The target is the cell wall assembly regulator SMI1 from Actinomycetospora, possibly just one domain of it: MTNGRQPLSSFPRGSARGGVPDDELRVAWTRWLGILRTRGWDPTPVLRPGAAPSSIAAAEQTVGYALPDPVRALYAITDGQESPADTGGPVLFPARTFCRLDHAVALWRGREQDDRWPLGEGTDGGLLLLDEAGRVVGSDARELAAGIVDYLALLSVAELDGPSRTEAVGAVLWDAPALR

The starting design is a 73-residue, three-helix minibinder: SSEERRELIEMIMNMMVYFIEASDIGEDADELFEEFLELLRERGIDLDEEFERRLKALFRGSFAYWRELRAAQ

Structure prediction before any mutation:
């Protein structure tokens, strides 16, 4: 007997890579934030409000290209995060602060020879970048995923299907669970 | 294959999110998780104990996050 929940047959079939971008991104993001909680890292205090469509468009105008639809959906949910240095809270990508739009543009301006979008920034200055194809790459140009939805899926799969977590996401090191 | 396994895991996680979003914020997470497991079994999806334990942890964290989002509205 259902408790008012929809039957499985009504779930979006193939919430795979070819589905509705906003829905796929939201689902992937929810899963990833859930993982942060299971590791004892409450993401809520560092989540910024979503960016207005005009703010996203202004950033795109500045850099001269459109962001991928799933990335625009992500910024519409949360315009990056508050700095861990200011909040004491977690980084939202492995080893990388999720950059708010204005900081991403500032980083982009400082890298005149690199046209890619700075999605994340580590304390060591290493970047998580989006290239022109929407691929997620490290600052050493190593491709980590085909897109942001795929990147979040790889992180989630690594969490559920150990012991290969670090292999799935490159330099992800989240091995210090906090017991409270 | 490893690709088929990844696709199955992604499907399970997507089903979990939609299942959570269809629930009431006042429900008990462990009871909801048992209902979710029944849904998976009805679809012929059998989980080994280790994967089920990890999935339960993820379910609890995702449900807690979803409850906070709903409560903030």
């Amino acid at each position: 007997m259902t408790n008012g929940r929809q039957p499985l047959s009504s779930f979006p079939r193939g919430s795979a890579r070819g589905g509705v971008p906003d829905d796929e991104l939201r689902v992937a993001w929810t899963r990833w934030l859930g993982i942060l909680r299971t590791r004892g890292w409450d993401p809520t205090p560092v989540l910024r409000p979503g960016a207005a469509p005009s703010s996203i468009a202004a950033a795109e105008q500045t850099v001269g290209y459109a962001l991928p639809d799933p990335v625009r959906a992500l910024y519409a949910i949360t315009d990056g995060q508050e700095s861990p240095a200011d909040t004491g809270g977690p980084v939202l990508f492995p080893a990388r602060t999720f950059c708010r739009l204005d900081h991403a543009v500032a980083l982009w301006r400082g890298r005149e020879q690199d046209d890619r979008w700075p999605l994340g920034e580590g304390t060591d200055g290493g970047l998580l970048l989006l290239d022109e194809a929407g691929r997620v790459v490290g600052s050493d140009a190593r491709e980590l995923a085909a897109g942001i939805v795929d990147y979040l899926a790889l992180l989630s799969v690594a969490e559920l299907d150990g012991p290969s977590r670090t292999e799935a996401v490159g330099a992800v090191l989240w091995d210090a669970p906090a017991l409270r | 294959s490893s690709e088929e396994r990844r696709e199955l895991i992604e499907m399970i996680m997507n089903m979990m999110v939609y299942f959570i979003e269809a629930s009431d914020i006042g429900e008990d997470a462990d009871e909801l998780f048992e209902e979710f497991l029944e849904l998976l079994r009805e679809r012929g999806i059998d989980l080994d104990e280790e994967f089920e334990r990890r999935l339960k942890a993820l379910f609890r964290g995702s449900f807690a996050y979803w409850r906070e989002l709903r409560a903030a509205q």

The site combines helical target residues, including V27, R31, I35, V157 and L160, with a loop carrying R5, L8 and F11. Arginines R26 and R37 add positive charge. All structures and outcomes here are computed, not measured.

## Design 1

With E to D at position 10, L to W at 58 and A to S at 64, predicted binding improves greatly. In the binder's first helix, D10 trades an unfavorable approach to target D150 for a salt bridge with R31. In the third, W58 keeps leucine's contacts with target I35 and L160 and extends its broad ring to R31, while S64 finds no steady partner. The pose shifts, and credit cannot be divided. All three carry forward.

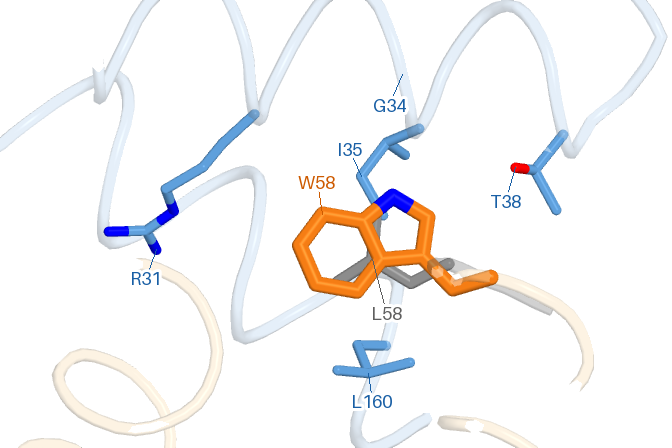
L to W at position 58 near target R31, I35 and L160, with the old side chain gray, the new orange and the target's residues blue. These views use one predicted model apiece and draw its polar contacts as dashes; the text follows the consensus of the predictions, so the two can differ.

## Design 2

The predicted outcome for F to L at position 63, against the best design so far, is a large loss. This third-helix phenylalanine had no steady target contact, yet the variant cannot be placed reliably. The ring may support the binder's own fold.

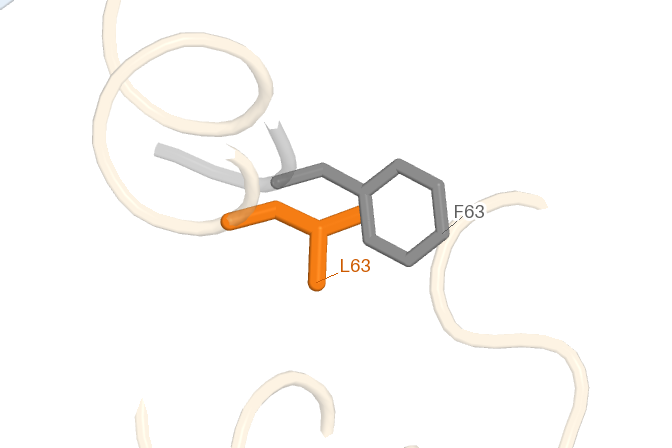
F to L at position 63, with no target residue close enough to draw.

## Design 3

On trying F to K at position 51, modelled binding drops sharply. The third-helix ring lay against target M1 and L160. Charged lysine probably suits these nonpolar neighbors poorly, and no dependable pose emerges.

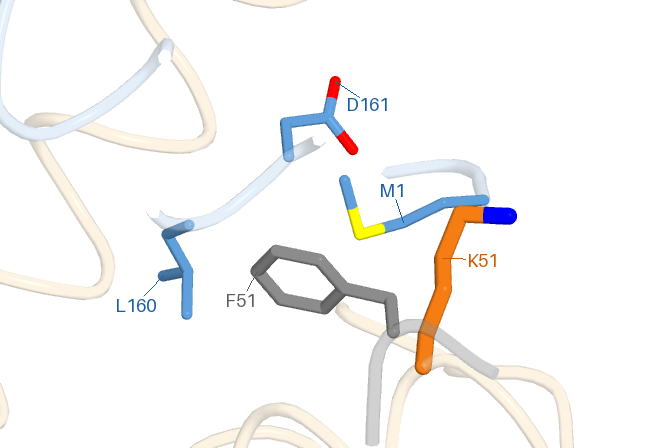
F to K at position 51, overlaid on the earlier pose near target M1, L160 and D161.

## Design 4

Following E to H at position 7, F to A at 51 and A to F at 57, the binder is expected to bind much more weakly. Binder E7 touched target L8, and A57 grazed T38. The new pose is uncertain. Losing the F51 ring again is suspect, though not isolated here.

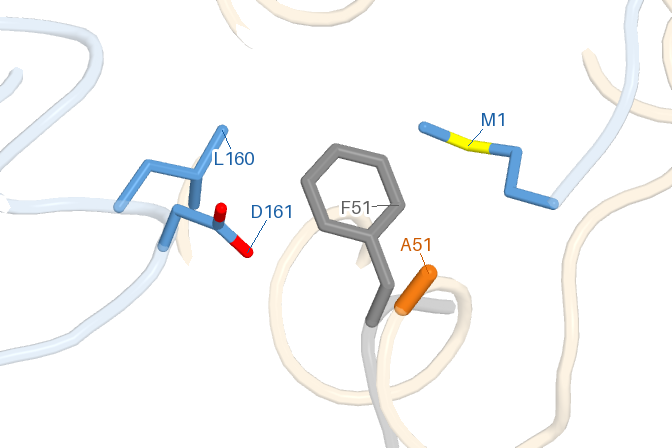
F to A at position 51, overlaid on the earlier pose near target M1, L160 and D161.

## Design 5

With R to E at position 43, predicted binding improves. This second-helix residue moves from target F11 to L8 as the pose shifts, and binder M11 and M15 reach target R13. An acid plausibly suits this arginine-bearing loop better than another positive charge. E43 is kept.

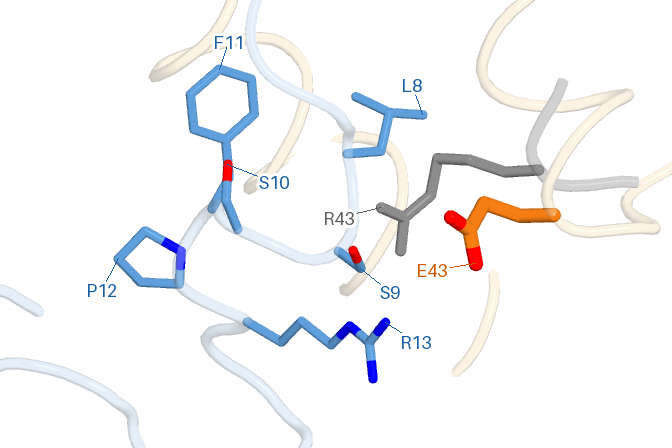
R to E at position 43 beside target L8, F11 and R13.

## Design 6

The computed outcome for E to K at position 21 is a large loss. This first-helix glutamate formed a salt bridge with target R26. Reversing its charge likely turns attraction into repulsion, and the binder's placement becomes unreliable.

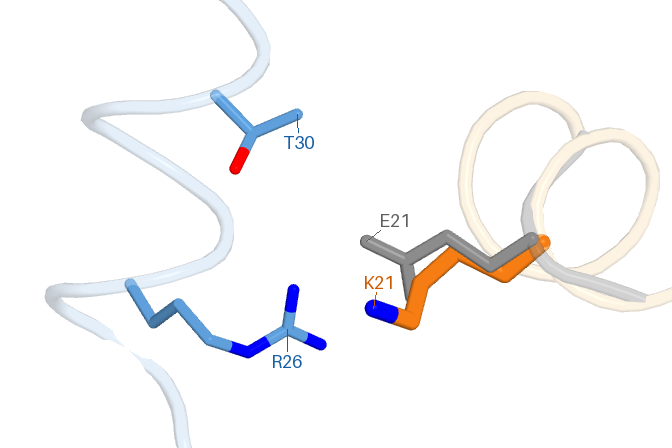
E to K at position 21, overlaid on the earlier pose near target R26 and T30.

## Design 7

On trying G to N at position 61, modelled binding rises. The third-helix glycine only brushed target G34, R37 and T38. Asparagine supplies a small polar side chain that rests against T38, apparently filling spare room. N61 carries forward.

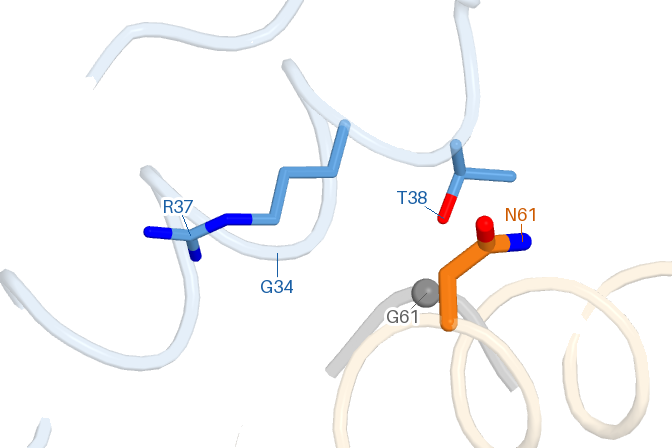
G to N at position 61 beside target G34, R37 and T38.

## Design 8

Following S to Y at position 23, the binder is expected to bind more weakly. The loop serine grazed target R5, whereas tyrosine hydrogen-bonds to the backbone of G4. Binder L40 loses target L8, so accommodating the ring may cost packing elsewhere.

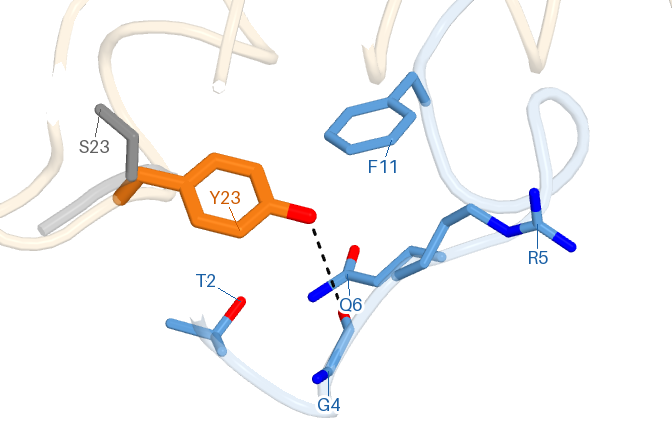
S to Y at position 23 near target G4, R5 and F11.

## Design 9

With L to Y at position 39, predicted binding weakens. Both side chains meet target L8 from the second helix. Binder F19 gains contact with L8, but M15 and L40 lose it, suggesting that the larger ring rearranges the packing here.

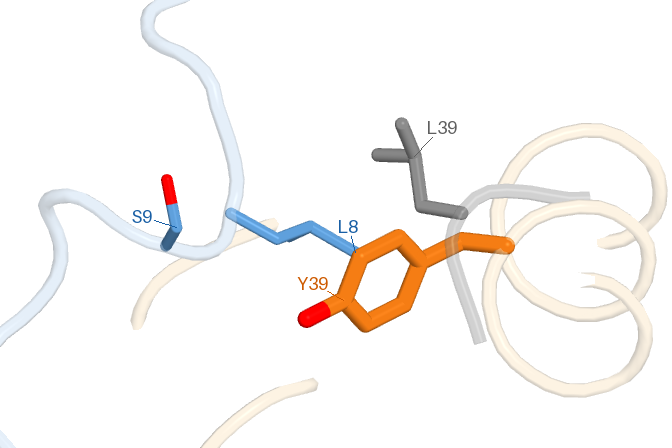
L to Y at position 39 beside target L8 and S9.

## Design 10

The predicted outcome for S to E at position 2, S to Y at 23 and L to Y at 39 is a loss. Binder E2 gains a salt bridge with target R165, Y23 lies against F11, and Y39 against L8. Binder L40 again loses L8. The added bridge does not rescue two substitutions that each lost ground alone.

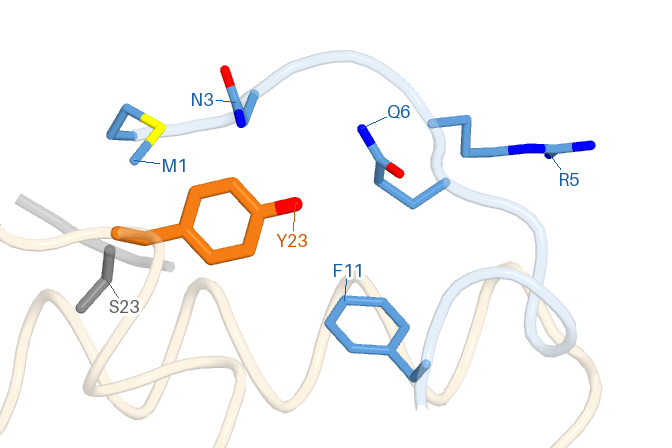
S to Y at position 23 near target R5, Q6 and F11.

## Design 11

On trying S to E at position 2, R to K at 6 and I to E at 25, modelled binding drops. Binder E2 again pairs with target R165, K6 retains arginine's contact with V157, and loop position 25 still lacks a steady partner. Binder Y18 loses target P12, but the contacts give no clear explanation.

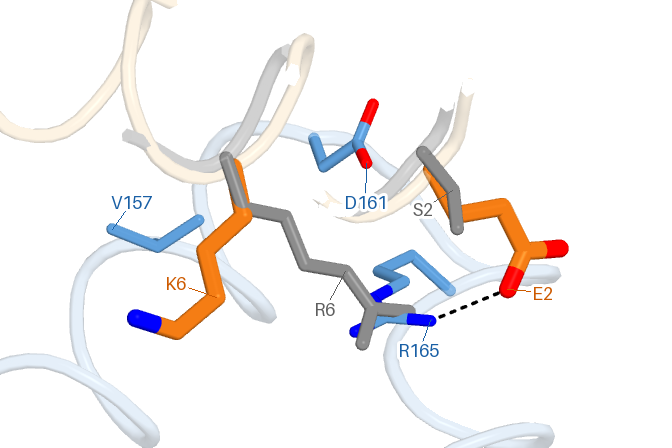
R to K at position 6 and S to E at 2, near target V157, D161 and R165.

## Design 12

Following D to E at position 10, E to D at 43 and Y to N at 65, the binder is expected to bind far more weakly. Position 10 trades its salt bridge with target R31 for contact with A153. Binder E43, by now paired with target R13, loses that bridge when shortened. N65 keeps tyrosine's contact with target R37 and adds a hydrogen bond, while binder Y18 loses one to target D23. Both acids keep their charge, so reach may matter, though no substitution is isolated.

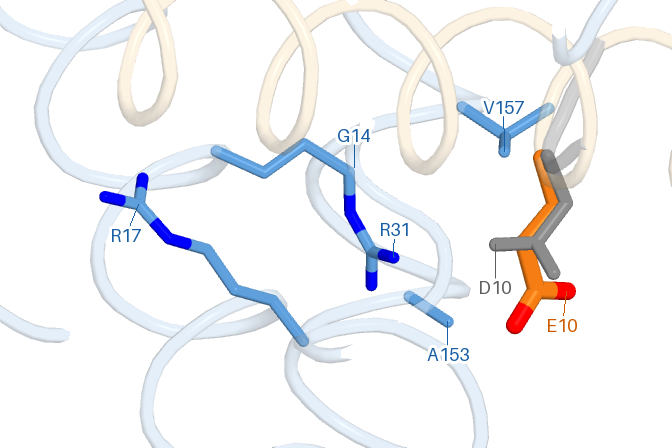
D to E at position 10 near target R17, R31 and A153.

## Design 13

With R to I at position 6, F to Y at 51 and L to S at 55, predicted binding weakens greatly. Binder R6 lay against target V157, while F51 and, faintly, L55 met L160. Added hydroxyls may suit that nonpolar patch poorly, but without a trustworthy pose the cause stays open.

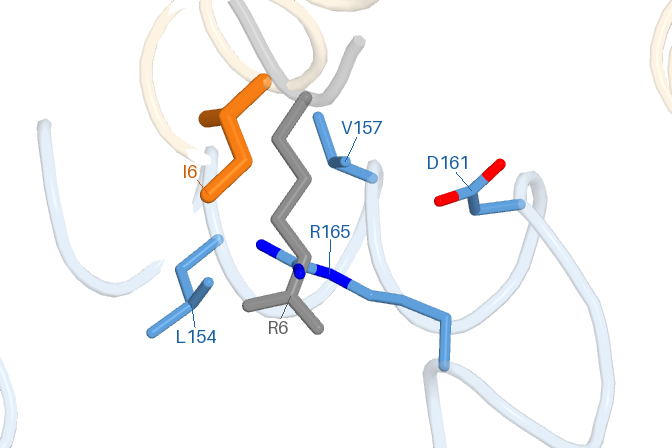
R to I at position 6 near target V157, D161 and R165.

## Design 14

The computed outcome for M to R at position 11, L to K at 55 and A to N at 57 is a large loss. The original residues touched target R13, L160 and T38 respectively, the latter two only lightly. No convincing pose remains. Positive charge beside R13 or nonpolar L160 could be responsible.

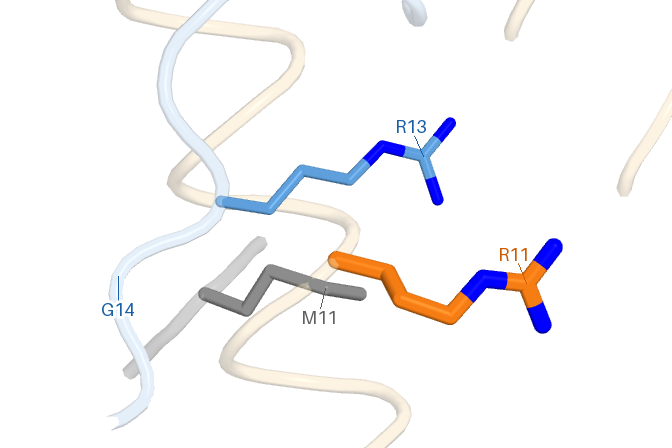
M to R at position 11, overlaid on the earlier pose near target R13 and G14.

## Design 15

On trying M to A at position 16, L to Y at 39 and W to V at 66, modelled binding rises. Position 16 has no steady target contact before or after, Y39 stays against target L8, and V66 newly grazes T30. Binder N61 and S64 gain hydrogen bonds to target T38 and R37, and Y65 reaches T30, although V17 loses R31 and L40 loses L8. Since Y39 alone was a loss, one or both smaller side chains probably help, perhaps by letting the third helix settle. All three are kept.

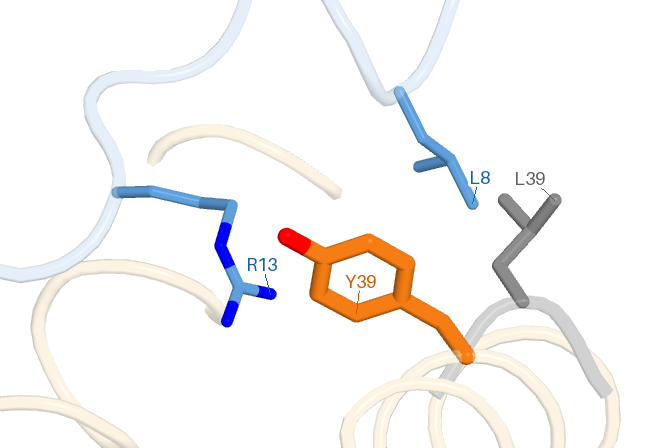
L to Y at position 39 near target L8 and R13.

## What the target wants

Design 15 is the best overall, predicted to bind far better than the start: SSEERRELIDMIMNMAVYFIEASDIGEDADELFEEFLEYLREEGIDLDEEFERRLKAWFRNSFSYVRELRAAQ

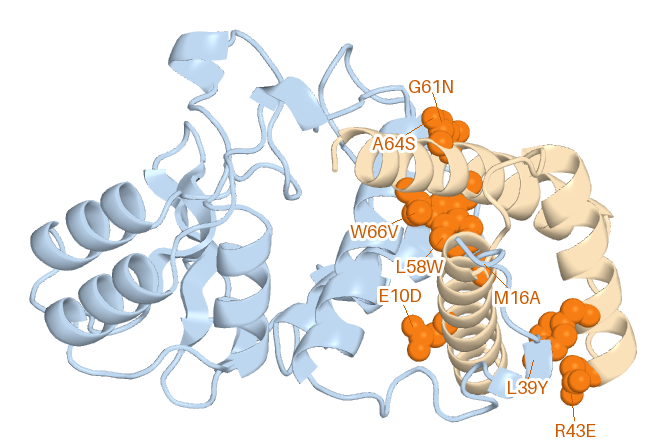
The whole final complex, with the target pale blue, the binder pale orange and side chains that differ from the start as orange spheres.

The predictions favor a nonpolar center, with binder I9, M13, F51 and W58 covering target I35, V157 and L160, and V17 and Y18 covering V27. Around it, they favor acids facing the target's arginines: D10 with R17 and R31, E21 with R26, E27 and E35 with R5, E43 with R13, and E68 with R37. Small polar side chains at binder positions 61 and 64 suit target T38 and R37, with Y65 packing alongside.

They disfavor replacing binder F51 or F63, reversing the charge at 21, and putting tyrosine at 23. Tyrosine at 39 is favored only alongside the smaller residues at 16 and 66, so judge each substitution in its context.